Designing a minibinder against a Microvirus nonstructural protein

Target, the nonstructural protein or possibly one domain of it: MKVNIYSIRDELAELYGNLFLVNPKVAMRQFGLMQQEMEAADKKDRVIYLMGTFDAETGEIELVHPQAVFKLEREESND

Starting binder, 92 residues: MLSKEERREIAKELYEFVKKNIDKVDSPKDKDFLEFLELYAPSMIHFSFSPKNGPLQTKSAQILIEAIKKMIKKSKNPEIFEKLAEILARLV

Computed backbone of the complex, before any changes:
């Protein structure tokens, strides 16, 4: 089974941070929960990037060119 | 839930162990895995940005532990992978 490797990048600081592993089938749901639950200050300028894949059966790592996949900072809203 | 200081200690122990042992593994796959852990360990220190990311950290550690258990069965260096799993288990 392969899982995706993600990082939360601070776009202002241009730094890749907190690495985490998520099954691609549930990734978008997980990102939505993070966006809902995180404090606004922790979401500012933060974008989730796909960094690669990990094969949980073999231990194989495959890194890719980082791709922005989810913006944590919300557009203007009622909350 | 683990404190920020407890996570920092686990991350430091993981990082130090990986650095000490990365040249002891011959397999390109095993070396790549330890190189990944060299990145993963420091990233844990920033985990306190949101305490609500705790379950995500636990789930990520559990995925790595399960993979290490399978790698132990096929590795020439099972003791290295056994210690890695032990360290990561402190996050679960």
């Amino acid at each position: 089974m392969k899982v995706n490797i993600y990082s939360i990048r601070d776009e202002l600081a241009e730094l890749y941070g907190n690495l985490f592993l998520v099954n691609p089938k549930v990734a978008m749901r997980q990102f939505g929960l993070m966006q809902q639950e995180m404090e606004a200050a922790d979401k500012k300028d933060r974008v989730i990037y796909l960094m690669g894949t990990f094969d949980a059966e073999t231990g194989e790592i495959e890194l890719v060119h980082p791709q922005a996949v989810f913006k944590l900072e919300r557009e203007e809203s009622n909350d | 839930m683990l404190s920020k200081e407890e996570r920092r200690e686990i991350a430091k122990e993981l990082y130090e162990f990986v650095k000490k042992n990365i040249d002891k593994v011959d397999s390109p796959k095993d070396k790549d895995f330890l190189e990944f852990l060299e990145l993963y360990a420091p990233s844990m220190i920033h985990f306190s940005f949101s305490p609500k990311n705790g379950p995500l950290q636990t789930k990520s550690a559990q995925i790595l532990i399960e993979a290490i258990k399978k790698m132990i069965k096929k590795s020439k260096n099972p003791e290295i992978f056994e210690k890695l799993a032990e360290i990561l288990a402190r996050l679960v």

The site spans target strand residues I5, N18 to L21, F54 and I61, the A56 to T58 loop, and helical Q30, M34 and E37. The binder meets it with helices 2 and 3. All structures and binding effects here are inferred by computation, not observed. Each trial edits the binder and is compared with the reference, the best design so far, which is initially the starting sequence.

Trial 1. Binder K52 rests against target E37, N53 grazes target M34 and M38, and F49 and K59 have no stable partner. Does F49L+K52F+N53E+K59Q confer improved recognition of the target?

Prediction: Yes, recognition improves, and this becomes the reference. L49 meets target D10 and L15, F52 lies against M34 and M38, and E53 brushes N18. Q59 hydrogen-bonds to target Q30 and the L21 backbone. An aromatic ring suits flexible, nonpolar methionines and an amide suits backbone bonding, so both may help, though their shares cannot be separated here.

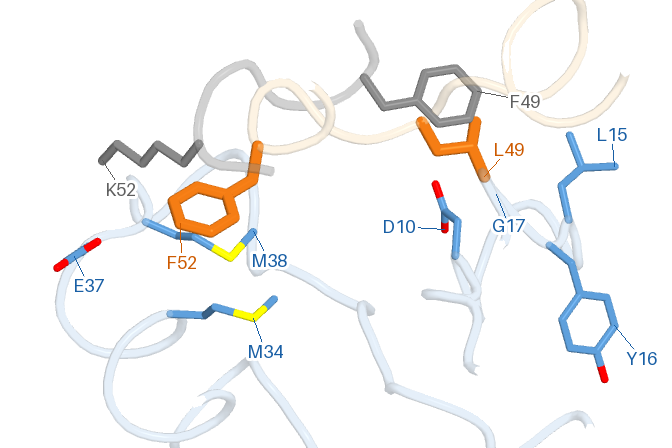
F49L and K52F near target D10, L15, M34 and M38, with the old binder superposed (old side chains gray, new ones orange, target residues blue). Dashes in these pictures mark polar contacts in a single prediction; the text goes by what most predictions agree on, which may be fewer bonds.

Trial 2. Binder E66, in helix 3, has no lasting target contact. Is E66H favourable or unfavourable for binding?

Prediction: Favourable, so H66 joins the reference. It rests against target A56 and hydrogen-bonds to E57. Histidine probably helps by offering a flat ring and a hydrogen-bond donor while removing a negative charge near an acidic loop.

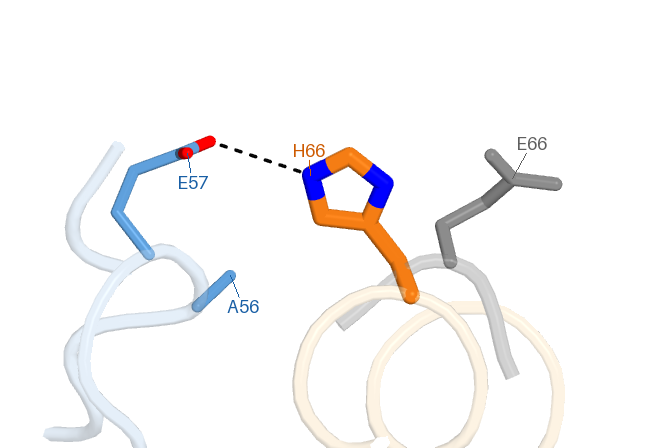
E66H beside target A56 and E57.

Trial 3. Binder K29 forms a salt bridge with target E60, Y40 touches target L19, A67 meets target F54 and A56, and S48 has no steady partner. I am working through a panel of designs and would appreciate your view: does K29R+Y40Q+S48D+A67P make the binder stick better?

Prediction: No, it makes binding much worse. R29 touches target G59 but loses the salt bridge. Q40 bonds to the target L19 backbone, while binder S43 loses its own bond there. P67 keeps alanine's partners, but proline interrupts helical hydrogen bonding and may distort helix 3.

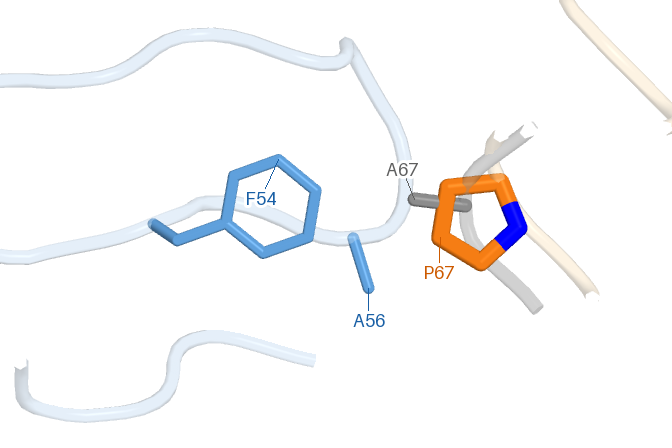
A67P beside target F54 and A56.

Trial 4. Binder M44 skims target N18, and loop residue F47 lies against target G17. What is the consequence of M44Y+F47H for target engagement?

Prediction: Probably little change, and the reference stays. Y44 contacts target N18 and L19 and bonds to the L19 backbone, but H47 has no stable contact and binder S43 no longer nestles against L19. Gains and losses may cancel.

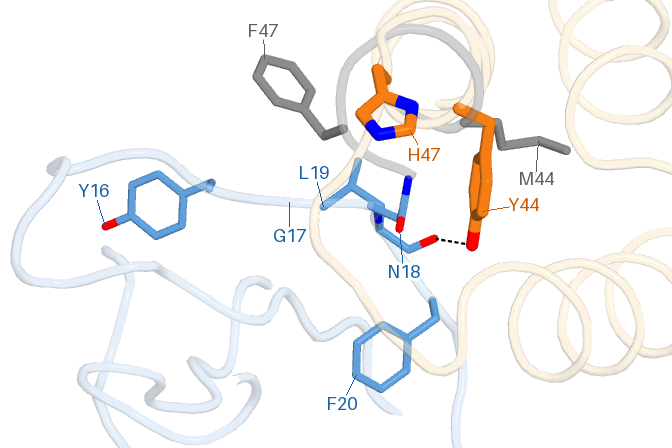
M44Y and F47H along target Y16 to F20.

Trial 5. In helix 3, binder L64 contacts target L21 and F54, while A67 contacts target F54 and A56. Suppose someone swaps in L64V+A67F. Is that an upgrade for binding?

Prediction: No, a large downgrade. V64 loses target F54 and hardly reaches L21. F67 adds target T58 and G59, but binder H66 leaves A56. Shortening one side chain and enlarging its neighbour plausibly spoils the helix's seating.

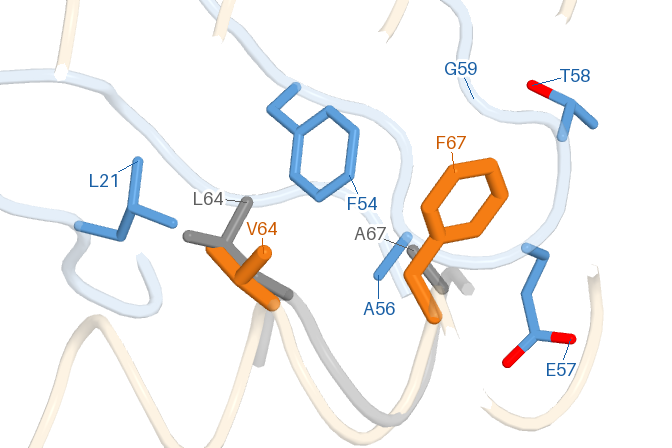
L64V and A67F near target L21, F54 and A56 to G59.

Trial 6. Binder F33 touches target F54, and S43 contacts target N18 and L19, bonding to the L19 backbone. M44 grazes target N18, and E38 has no steady partner. Could F33L+E38H+S43L+M44I cost the binder some of its grip?

Prediction: Yes, the grip loosens greatly. L33 only brushes target F54, G59 and I61, while H38 and I44 make no lasting contact. L43 still touches target L19 but has no hydroxyl to bond with it. The lost ring and hydroxyl are both plausible causes.

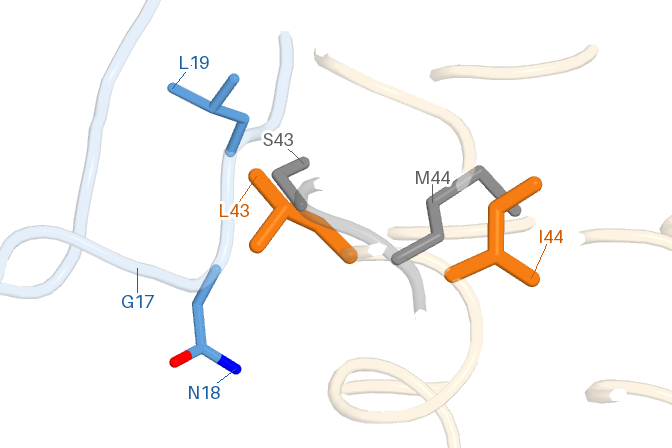
S43L and M44I near target G17, N18 and L19.

Trial 7. Binder S48 sits in the loop between helices 2 and 3, without a consistent target contact. Does S48G confer improved recognition?

Prediction: No, recognition worsens. G48 has no partner either, but binder F47 loses target G17, F52 loses target M38, and Q57 loses a hydrogen bond to target N18. Glycine may loosen the loop that positions them.

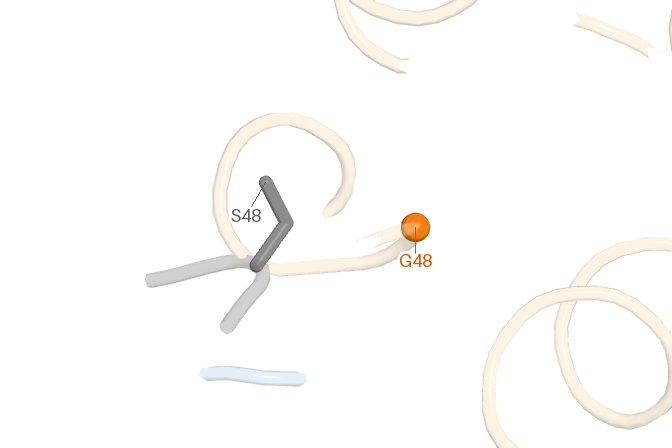
S48G with the old binder superposed and no target residue close enough to draw.

Trial 8. Binder L39 lightly touches target L19 and L63, and M71 rests against target G59. Is L39Y+M71Y favourable or unfavourable for binding?

Prediction: Unfavourable. Y39 makes fuller contact with the same target leucines, and Y71 meets target T58 instead of G59. However, binder K29, F52 and I63 lose target E60, E37 and F54, respectively. The added bulk may shift established contacts.

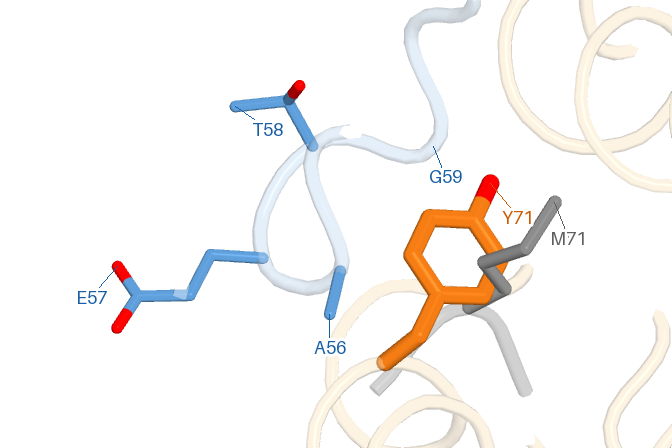
M71Y beside target A56 to G59.

Trial 9. Binder L64 sits against the nonpolar target pair L21 and F54. In your view, does L64Y make the binder stick better?

Prediction: No, binding gets much worse. Y64 keeps both partners, yet binder S43 loses its contact and backbone bond with target L19, and F47 leaves target G17. The site seems sensitive to shape, with a larger ring disturbing the fit elsewhere.

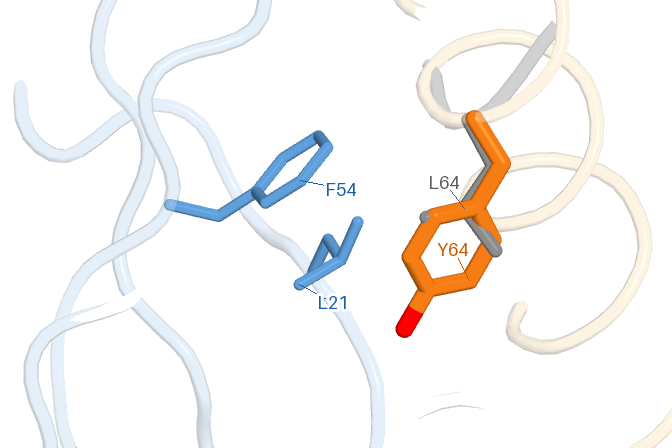
L64Y beside target L21 and F54.

Trial 10. Binder Q59 hydrogen-bonds to target Q30 and the target L21 backbone. What does Q59L do to target engagement?

Prediction: Probably much weaker engagement. L59 makes neither bond and only grazes target L21. Leucine is similar in size to glutamine, so this lone edit points to the missing amide as the likely cause.

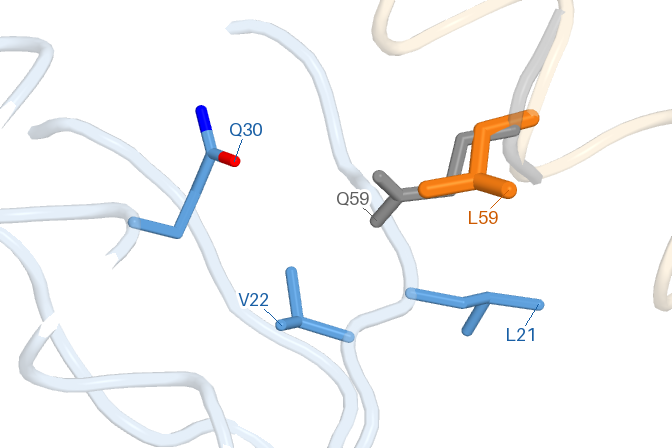
Q59L near target L21, V22 and Q30.

Trial 11. Binder F33 contacts target F54, and F36 contacts target I5 and I61. S60 bonds to the target L21 backbone, while H66 engages target A56 and E57. Would swapping in F33Q+F36I+S60W+H66I be an upgrade for binding?

Prediction: No, a steep downgrade, and the binder docks differently. Q33 has no stable partner. I36 moves to target L63, V64 and H65, W60 to target Y16 and L19, and I66 to target E60 and I61. Losing two phenylalanines and putting tryptophan in serine's space probably undermines the original arrangement.

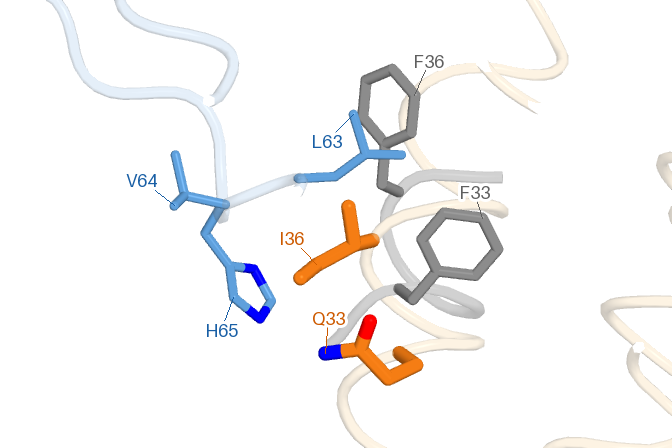
F33Q and F36I with target L63, V64 and H65, the old binder laid onto the new pose.

Trial 12. Binder D30, in helix 2, has no steady partner, while I63, in helix 3, contacts target V3, L21 and F54. Could D30E+I63V cost the binder some of its grip?

Prediction: No, the grip tightens greatly, and this becomes the reference. E30 still has no target partner, and V63 keeps target L21 and F54 but gives up V3. Binder K29 gains target G59 and a bond to the T58 backbone, and the S43 backbone bonds to target N18. Binder Q57 and Q59 lose their bonds to target N18 and Q30, respectively. Valine may allow closer seating and glutamate may steady the helix, but neither edit is tested alone.

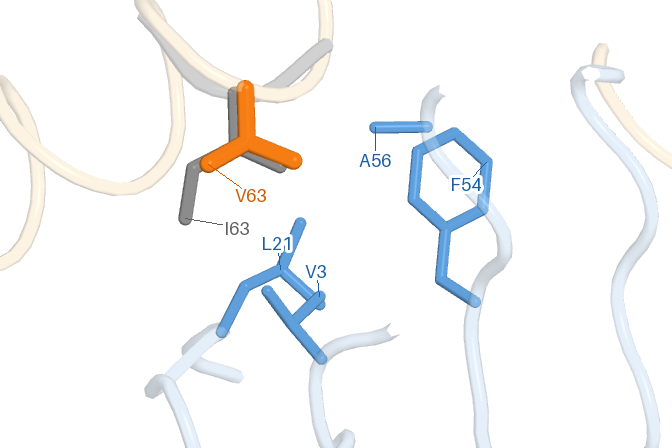
I63V near target V3, L21, F54 and A56.

Trial 13. Binder D32 grazes target I61, L37 has no lasting contact, Y40 touches target L19, and H46 lies against target L15 and G17. Does D32R+L37I+Y40W+H46K confer improved recognition?

Prediction: No, recognition worsens sharply. R32 reaches target G59, and W40 keeps target L19 and bonds to its backbone. Neither I37 nor K46 has a stable partner, and binder F47 loses target I8. Lysine may be a poor substitute for a ring lying along the strand, although any of the edits could contribute.

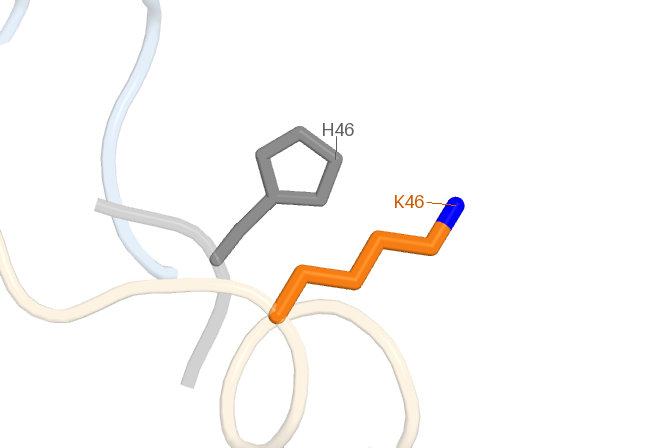
H46K with the old binder superposed and no target residue near enough to show.

Trial 14. Binder F33 meets target F54, and L56 meets target F20, Q30 and M34. S43 hydrogen-bonds with target N18 and L19, and Q59 with target L21. Is F33Q+S43G+L56I+Q59I favourable or unfavourable for binding?

Prediction: Strongly unfavourable. No reliable bound arrangement emerges, so new contacts cannot be assigned. Removing the hydroxyl and amide that bond to the target backbone is a plausible cause, alongside the lost aromatic ring.

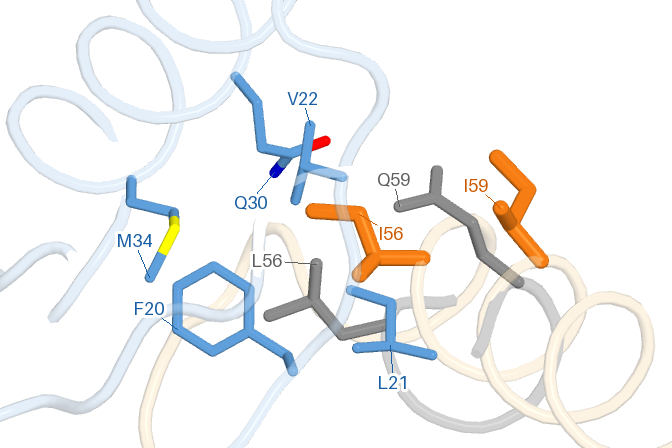
L56I and Q59I laid onto the reference pose near target F20, L21, Q30 and M34.

Trial 15. Binder S43 is hydrogen-bonded to target N18 and L19, and I45 brushes target N18. Would you expect S43I+I45M to make the binder stick better?

Prediction: No, binding is far worse. I43 touches target G17 and L19 without either bond, and M45 has no steady contact. Binder H46 loses target G17, and F47 loses target I8 and D10. As with S43L, nonpolar bulk seems a poor replacement for serine, though both come with other edits.

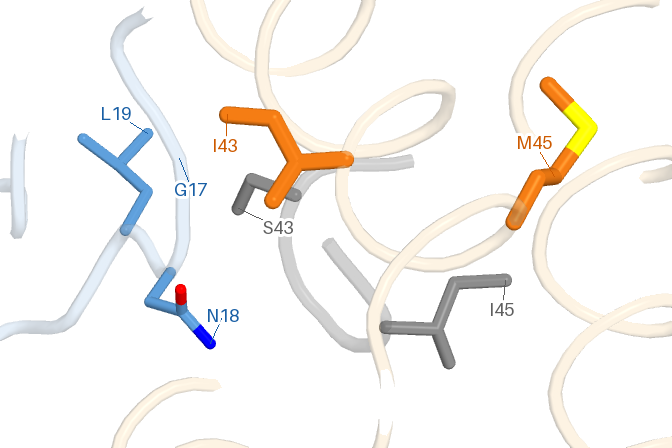
S43I and I45M near target G17, N18 and L19.

Trial 16. Binder L39 skims target L19, Y40 rests against it, I45 grazes target N18, and L56 contacts target F20, Q30 and M34. How does L39F+Y40N+I45K+L56Y affect target engagement?

Prediction: Probably far weaker engagement. The binder's placement is too uncertain for contacts to explain the result. Tyrosine might crowd the space leucine fills, and asparagine offers target L19 less nonpolar surface.

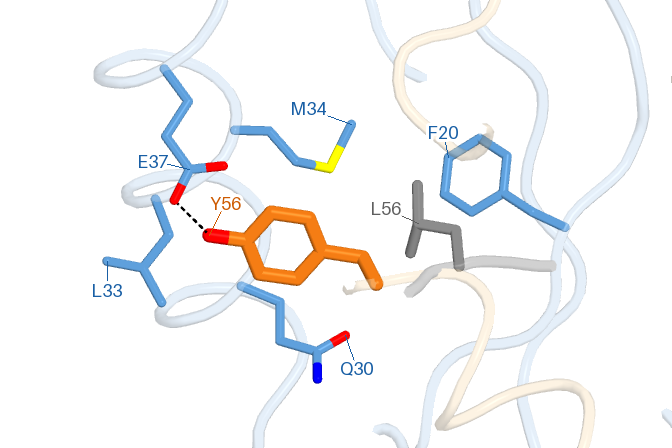
L56Y near target F20, Q30, L33, M34 and E37.

Trial 17. Binder F33 touches target F54, Q59 and S60 both bond to the target L21 backbone, and H66 engages target A56 and E57. Suppose someone introduces F33E+Q59Y+S60Y+H66R. Is that an upgrade for binding?

Prediction: No, a major downgrade, with no dependable docking to inspect. Adjacent tyrosines may be too large to preserve the backbone bonds, and glutamate would put a charge beside nonpolar target F54.

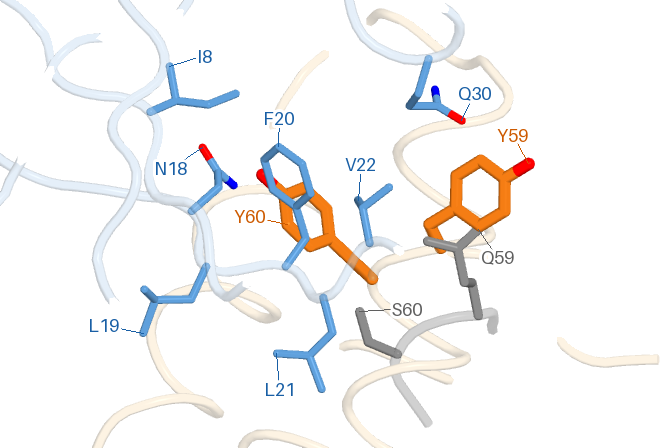
Q59Y and S60Y laid onto the reference pose near target N18 to V22 and Q30.

Trial 18. Binder L64 contacts both target L21 and F54. Could L64I cost the binder some of its grip?

Prediction: Yes, the grip loosens greatly. I64 keeps target L21 but loses F54, and the binder S43 backbone loses its bond to target N18. Isoleucine has leucine's size but branches nearer the backbone. Together with the valine and tyrosine results, this suggests that leucine's particular shape matters.

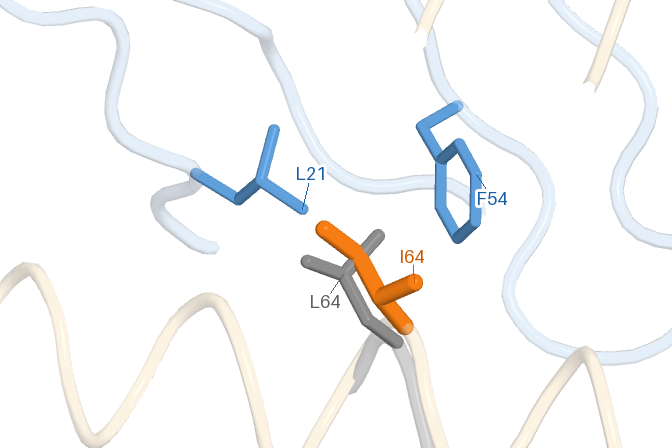
L64I beside target L21 and F54.

The best design comes from trial 12 and carries D30E+F49L+K52F+N53E+K59Q+I63V+E66H. It is predicted to bind far better than the start, with a confidently modelled interface.

Final binder: MLSKEERREIAKELYEFVKKNIDKVDSPKEKDFLEFLELYAPSMIHFSLSPFEGPLQTQSAQVLIHAIKKMIKKSKNPEIFEKLAEILARLV

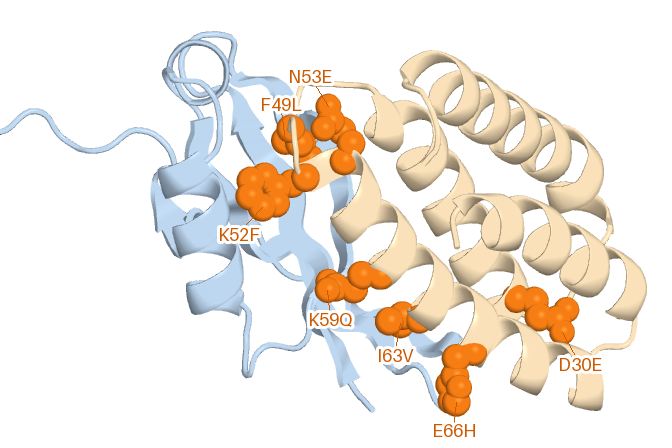
The final complex, with the target pale blue, the binder pale orange and side chains that differ from the start as orange spheres.

The predictions favor closely fitted nonpolar side chains around target L21 and F54: leucine at binder position 64, with V63, A67 and F33 nearby. Binder F36 covers target I5 and I61, Y40 meets target L19, and F52 and L56 cover the target helix around M34. Binder H46, F47 and L49 lie along the target strands, while S48 bonds to target D42 in the final model.

They also favor compact polar groups that bond to the target backbone, with binder S43 at L19 and Q59 and S60 at L21. Binder H66 and K70 complement acidic target E57, and K29 reaches target T58 to E60. Single edits support L64, Q59, H66 and S48 most directly; the rest is inferred from contacts and combined edits.

The predictions argue against reshaping binder position 64, removing the amide at 59 or putting glycine at 48. Less certainly, they discourage bulk at 43, 56, 60 and 67, proline in helix 3, and loss of the ring at 33. A new contact appears to be worth little if it displaces those already holding the binder.